An antibody Fv against ribosomal protein bS6

An arginine on a strand of the target stood out at this site, because both antibody chains met it, through packing and a salt bridge. The target was small ribosomal subunit protein bS6 from Candidatus Beckwithbacteria. Every complex described here was modeled, and every binding outcome was predicted from those models rather than measured.

Target sequence: MSSYELTLVFREDTKDAQSQAKTLVAGIIKTTKVWGVRDLAYPIMGQKRGNYFHLELELEPNQVAPLDKTIRQNDAILRHLLISQA

Starting Fv: VH: QVQLQQSGPRLVRPSQTLSLTCAISGDSISSNAYAWSWIRQSPSRGLEWLGRTLYIIAWLNDYAVSVKSRITVNPDTSRNQFTLQLNSVTPEDTALYYCAREQLGDGLYILYLDYWGQGTLVTVSS VL: QSALTQPASVSGSPGQSITISCTGTSSDDVNLDEVSWYQQHPDKAPKVLLYEVSKRPSGVSSRFSGSKSGNTASLTISGLQAEDQADYHCSSLTSSHETVFGGGTKLTVL

Numbering is sequential along each chain and follows no antibody scheme. Binder residues are marked heavy or light; all others belong to the target.

That arginine, Arg38, paired with heavy Asp62 and lay against heavy Leu60 and light His97. Heavy CDR-H2 supplied most of the starting interface. Heavy Ile56 met Tyr52, heavy Ile57 rested on the strands around Leu81, and heavy Trp59 and heavy Asn61 made main-chain hydrogen bonds with Ala41 and Asp39, respectively. Beyond this loop, heavy Lys68 formed a salt bridge with Asp39, and heavy Leu108 leaned on Trp35.

Mutant 1. Heavy I56R with heavy L60M decreased predicted affinity relative to the starting design. Heavy Ile56 had packed against Tyr52 and hydrogen-bonded to it through the backbone, while heavy Leu60 had touched Arg38, Leu40 and Tyr52. The mutant could not be placed reliably. Long, flexible side chains may have suited this patch poorly, but the two effects could not be separated.

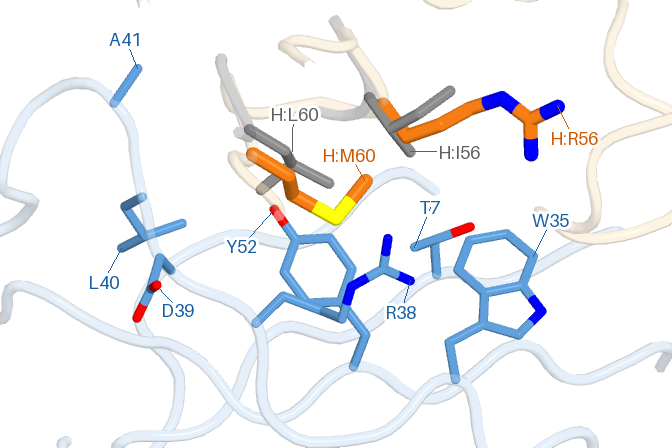
Heavy I56R and L60M near Arg38, Leu40 and Tyr52, with old side chains in gray, new ones in orange and target residues in blue. The close-ups each come from a single predicted structure, whose polar contacts are dashed; the text follows the consensus of the predictions, so the two can differ.

Mutant 2. Predicted affinity decreased with heavy G107I, in CDR-H3. The glycine had only grazed Trp35, and the isoleucine version gave no dependable binding geometry. A branched side chain might have restricted a loop shape that glycine allowed.

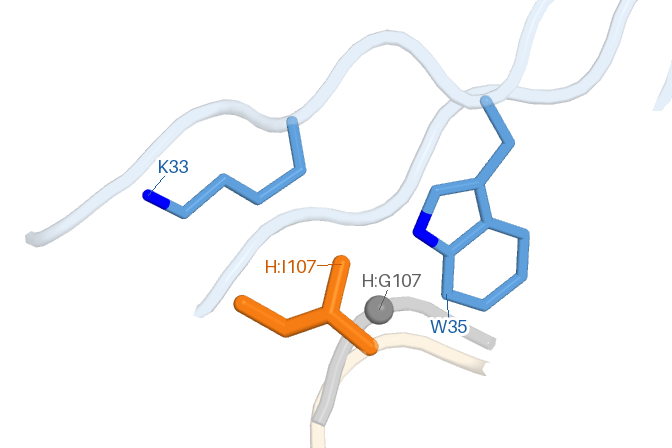
Heavy G107I beside target Lys33 and Trp35.

Mutant 3. Heavy N61F, in CDR-H2, brought a large decrease in predicted affinity. The asparagine had paired its backbone with that of Asp39 and rested against Ala41. No trustworthy complex emerged with phenylalanine. Its backbone could in principle make the same bond, so the ring may have obstructed the close approach of the chains.

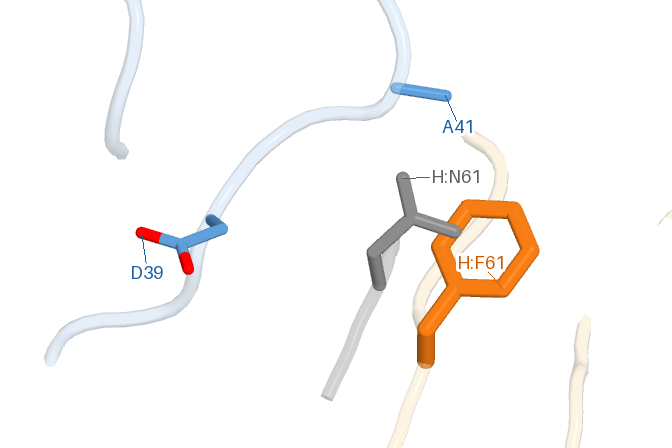
Heavy N61F with target Asp39 and Ala41.

Mutant 4. With heavy A58V, predicted affinity decreased. This CDR-H2 alanine had lightly brushed Leu40, Ile44 and Tyr52, whereas the mutant's position on the target was uncertain. Although the neighbors were largely hydrophobic, there may have been too little room for valine's extra methyl groups.

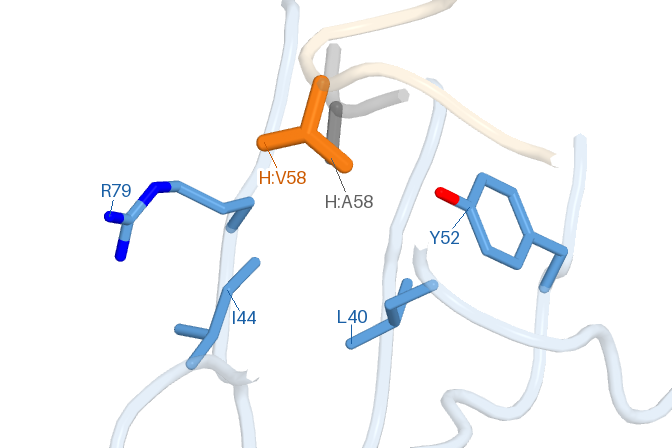
Heavy A58V among target Leu40, Ile44, Tyr52 and Arg79.

Mutant 5. Combining heavy I56S and heavy I57W decreased predicted affinity sharply. The first isoleucine had engaged Tyr52, and the second Thr7, Arg79, His80 and Leu81. Modeling found no convincing arrangement afterward. Serine offered less nonpolar surface and tryptophan demanded much more space, and either could have unsettled the loop.

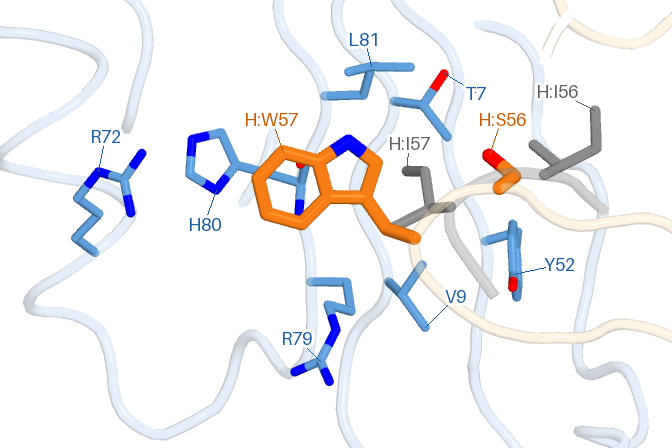
Heavy I56S and I57W near target Thr7, Tyr52, Arg79, His80 and Leu81.

Mutant 6. Heavy W59L and heavy L108P together decreased predicted affinity. Heavy Trp59 had bonded to the Ala41 backbone and lain against Tyr42, while heavy Leu108 had contacted Trp35. With both CDR-H2 and CDR-H3 altered and no reliable complex to inspect, the loss could not be assigned. The starting design remained the incumbent.

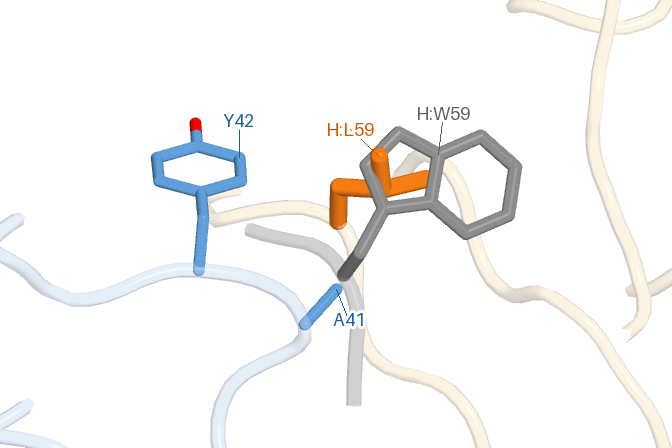
Heavy W59L beside target Ala41 and Tyr42.

Mutant 7. Heavy I57V increased predicted affinity and became the incumbent. Valine kept the isoleucine's contacts with Thr7, Arg79, His80 and Leu81 and added Val9. Reaching another residue with a shorter side chain suggested that it sat more snugly against the strands, while preserving branching and hydrophobic character.

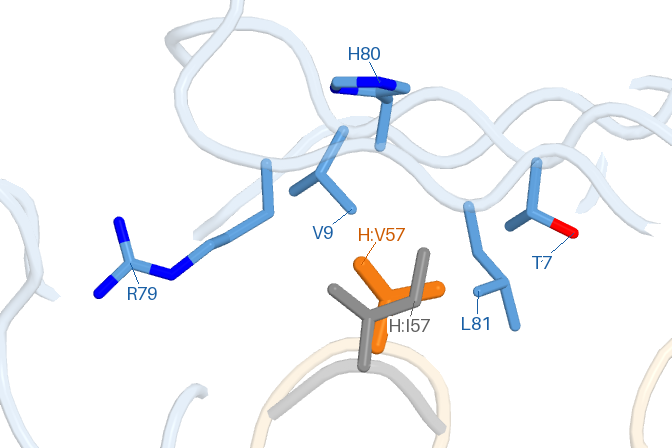
Heavy I57V among target Thr7, Val9, Arg79, His80 and Leu81.

Mutant 8. Against the new incumbent, light H97K decreased predicted affinity. The CDR-L3 histidine had packed against Arg38, but lysine held no lasting contact with the target. A mostly neutral ring can lie alongside an arginine, whereas a positive lysine was plausibly repelled.

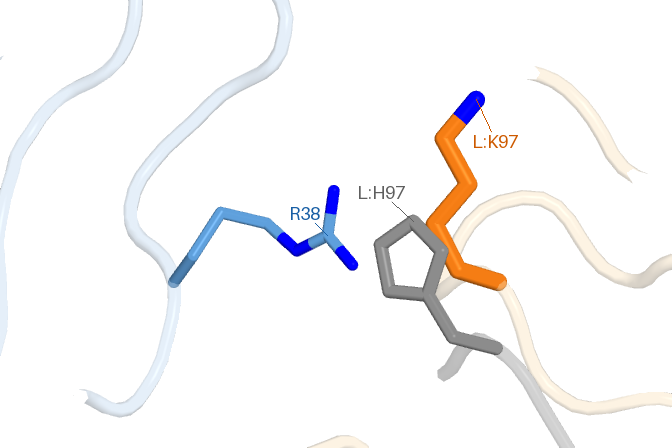
Light H97K beside target Arg38.

Mutant 9. A large decrease in predicted affinity followed heavy V57M with heavy L60E. Valine had occupied the patch around Val9 and Leu81, and leucine had spanned Arg38, Leu40 and Tyr52; their replacements could not be located with confidence. Glutamate might have paired with Arg38, but a charge beside Leu40, or methionine's length, may have cost more than that offered.

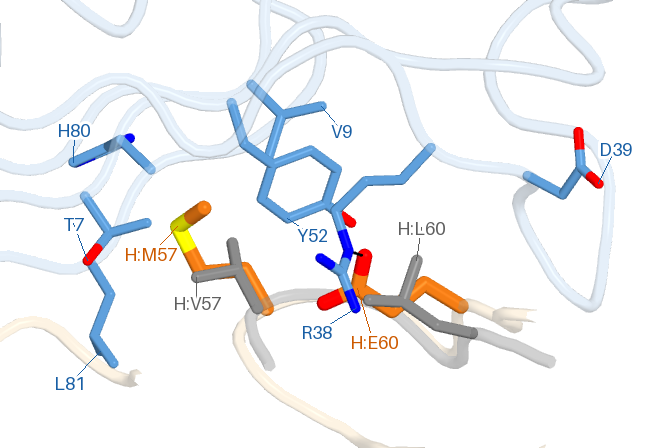
Heavy V57M and L60E near target Val9, Arg38, Tyr52 and Leu81.

Mutant 10. Heavy L60I left predicted affinity essentially unchanged. Isoleucine retained the packing against Arg38 and Tyr52 and gave up Leu40, which suggested that the Leu40 contact was dispensable. The incumbent kept its leucine.

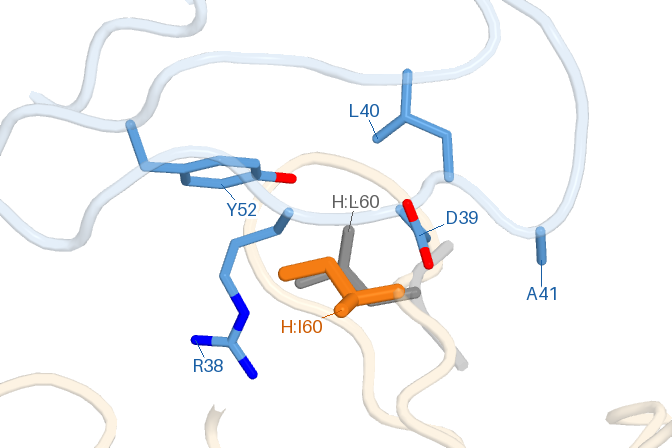
Heavy L60I with target Arg38, Leu40 and Tyr52.

Mutant 11. Heavy G107V decreased predicted affinity. Where glycine had scarcely reached Trp35, valine packed against both Lys33 and Trp35, and heavy Ile56 also gained contact with Trp35. These added contacts did not explain the result. Since isoleucine had also fared worse here, the loop may have depended on glycine's small size or backbone freedom.

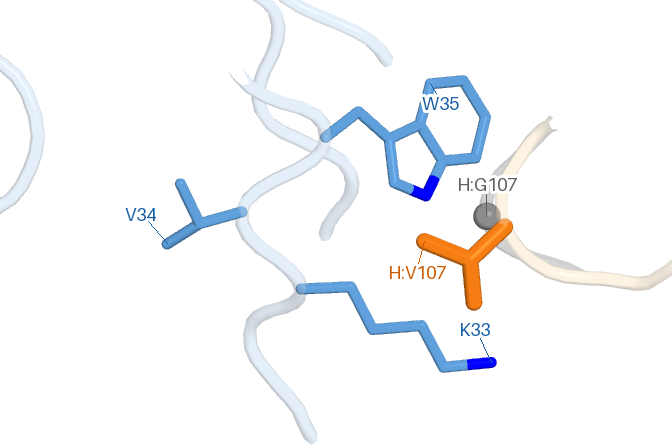
Heavy G107V alongside target Lys33, Val34 and Trp35.

Mutant 12. Predicted affinity increased with heavy L108P, which joined heavy I57V in the incumbent. Proline lay against Trp35 as leucine had, so the contacts offered no clear reason. Its ring may have steadied CDR-H3 while presenting a compact surface to the indole. The result cast suspicion on heavy W59L in mutant 6, although the backgrounds differed.

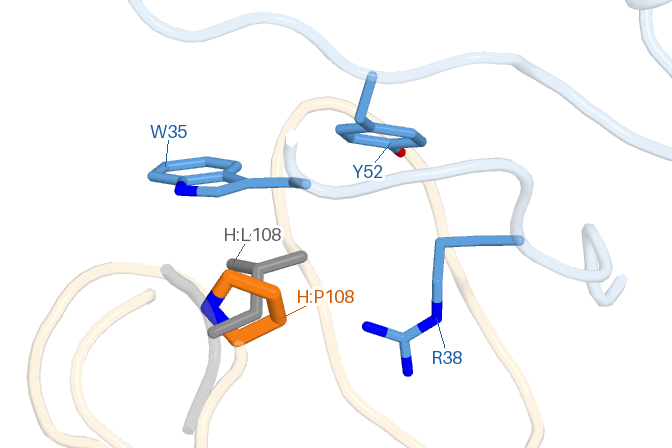
Heavy L108P near target Trp35, Arg38 and Tyr52.

Mutant 13. Heavy W59Y plus heavy L60T decreased predicted affinity steeply. Tyrosine preserved the main-chain bond to Ala41 but lost tryptophan's packing against Tyr42. Threonine still touched Arg38 and Tyr52, lost Leu40 and added a hydrogen bond to Arg38. Elsewhere, framework residue heavy Pro75 gained a backbone hydrogen bond to Tyr42, and light His97 lost Arg38. Both substitutions introduced hydroxyls, and the new bonds may not have repaid the cost of taking those groups out of water.

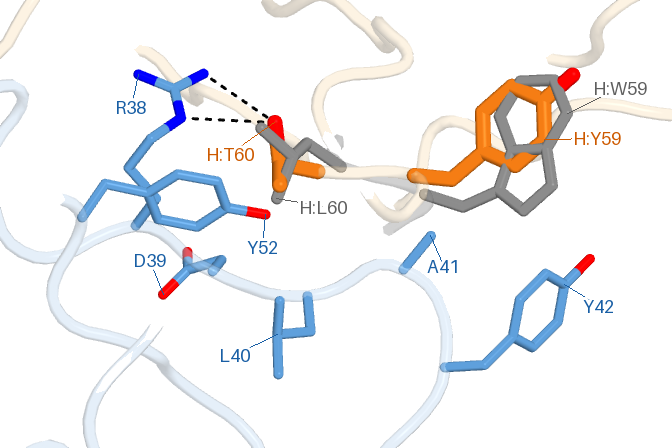
Heavy W59Y and L60T with target Arg38, Ala41, Tyr42 and Tyr52.

Mutant 14. Pairing heavy V57P with light H97E greatly decreased predicted affinity. Proline touched the same residues as valine, but neighboring heavy Ile56 stopped packing against Tyr52, perhaps because the loop was distorted. Glutamate, despite its complementary charge, hardly reached Arg38, where histidine had packed. Either substitution could have been responsible.

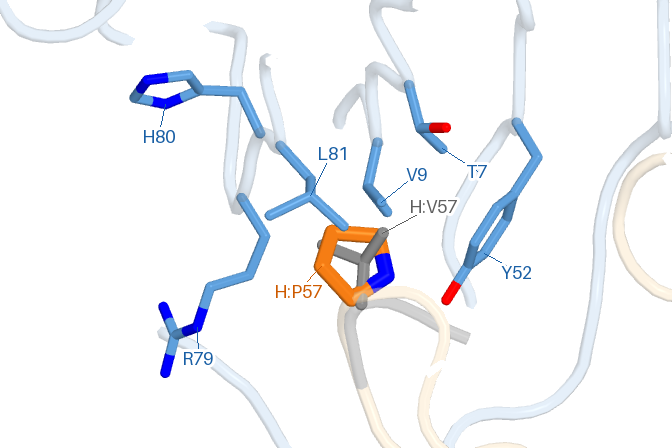
Heavy V57P among target Thr7, Val9, Tyr52, His80 and Leu81.

Mutant 15. Heavy W59F with heavy L60I increased predicted affinity, and both entered the incumbent. Phenylalanine kept the main-chain bond to Ala41 without tryptophan's Tyr42 packing, while isoleucine held Arg38 and Tyr52 and exchanged Leu40 for Asp39. Heavy Pro75 gained packing against Ala41 and a backbone hydrogen bond to Tyr42. A smaller ring may have let the framework approach, this time without added hydroxyls. Heavy L60I had been neutral earlier, which hinted at phenylalanine or the combination, but heavy W59F was never tried alone.

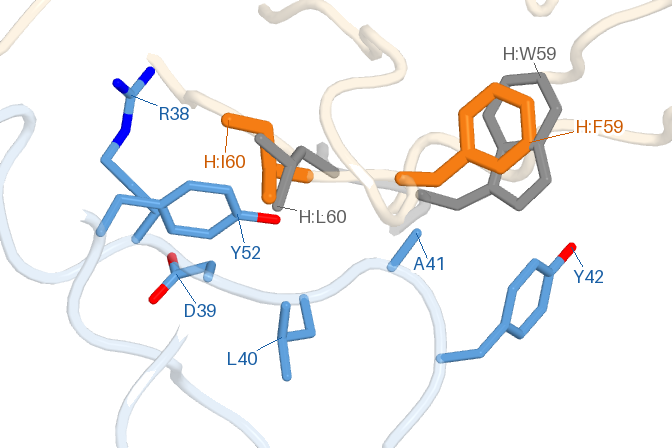
Heavy W59F and L60I with target Arg38, Asp39, Ala41, Tyr42 and Tyr52.

Mutant 16. Predicted affinity decreased sharply with heavy F59V. Valine maintained the backbone bond to Ala41 and also packed against it, but heavy Pro75 lost its packing against Ala41 and Tyr42. The phenyl ring may therefore have supported the neighboring framework contact in a way that a short, branched side chain could not.

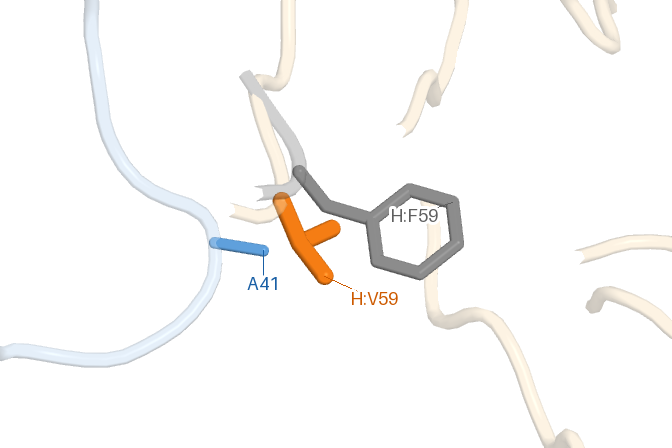
Heavy F59V beside target Ala41.

Mutant 17. Heavy F59I produced a large decrease in predicted affinity. Isoleucine kept the main-chain bond and added packing against Ala41 and Tyr42, yet heavy Pro75 lost its packing against both, along with its hydrogen bond. As with valine, direct contact seemed a poor exchange for the framework's hold on this target loop.

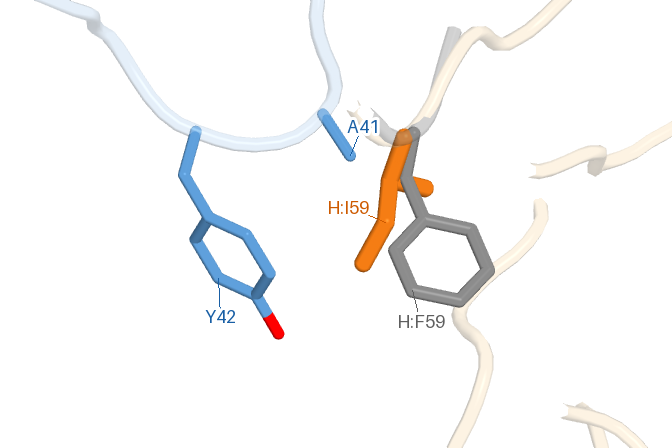
Heavy F59I beside target Ala41 and Tyr42.

Mutant 18. With heavy I56N and heavy V57Y, predicted affinity decreased greatly. Heavy Ile56 had by then packed against both Trp35 and Tyr52, and heavy Val57 had occupied the patch around Val9 and Leu81. The mutant yielded no credible placement. As in mutant 5, a polar residue beside a bulky aromatic one may have spoiled the fit, with neither effect isolated.

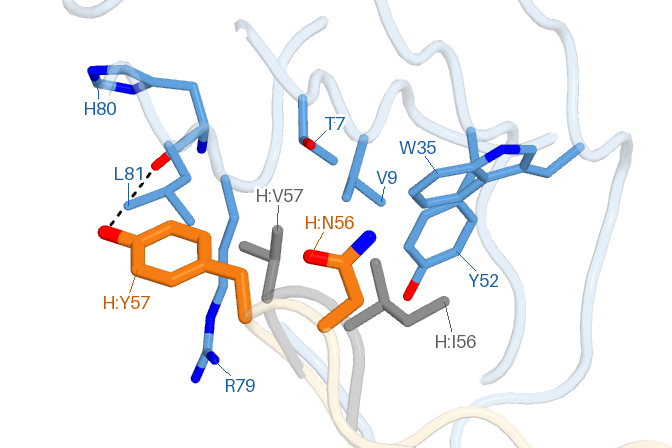
Heavy I56N and V57Y near target Val9, Trp35, Tyr52 and Leu81.

The best design overall was mutant 15, carrying heavy I57V, W59F, L60I and L108P. Its predicted affinity was far higher than that of the starting Fv, and its interface was modeled with confidence.

Final Fv: VH: QVQLQQSGPRLVRPSQTLSLTCAISGDSISSNAYAWSWIRQSPSRGLEWLGRTLYIVAFINDYAVSVKSRITVNPDTSRNQFTLQLNSVTPEDTALYYCAREQLGDGPYILYLDYWGQGTLVTVSS VL: QSALTQPASVSGSPGQSITISCTGTSSDDVNLDEVSWYQQHPDKAPKVLLYEVSKRPSGVSSRFSGSKSGNTASLTISGLQAEDQADYHCSSLTSSHETVFGGGTKLTVL

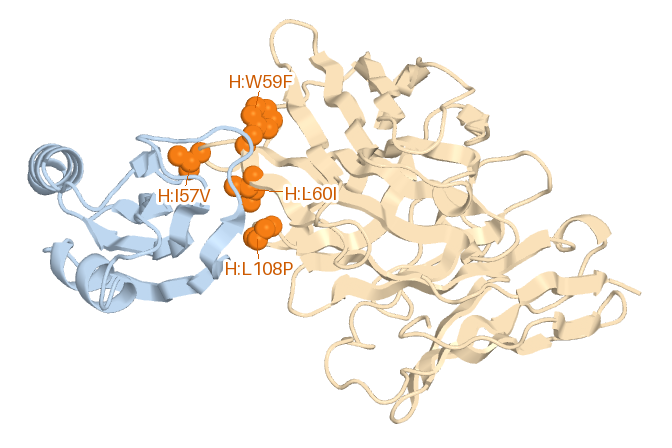
The whole final complex, with the target in pale blue, the binder in pale orange and side chains that differ from the start as orange spheres.

The predictions favored a compact, largely hydrophobic CDR-H2. Heavy Ile56 lay against Trp35 and Tyr52, heavy Val57 fitted the patch formed by Thr7, Val9, Arg79, His80 and Leu81, and isoleucine or leucine at heavy position 60 covered Arg38 and Tyr52. Heavy Phe59 and heavy Asn61 paired with the backbone of Ala41 and Asp39, with heavy Pro75 close against Ala41 and Tyr42. In CDR-H3, the models preferred glycine at heavy position 107 and proline at heavy position 108, next to Trp35. Light His97 lay against Arg38, and salt bridges joined heavy Asp62 to Arg38 and heavy Asp106 to Lys33, although neither aspartate was varied.

The predictions disfavored the larger side chains tried at heavy positions 58, 61 and 107, branched aliphatic residues at heavy position 59, and lysine facing Arg38. Polar residues at heavy positions 56 and 60, tyrosine at heavy position 59, and bulky residues or proline at heavy position 57 also fared poorly, though only in paired substitutions. On this target, predicted affinity appeared to depend more on the fit of the loops than on simply adding contacts.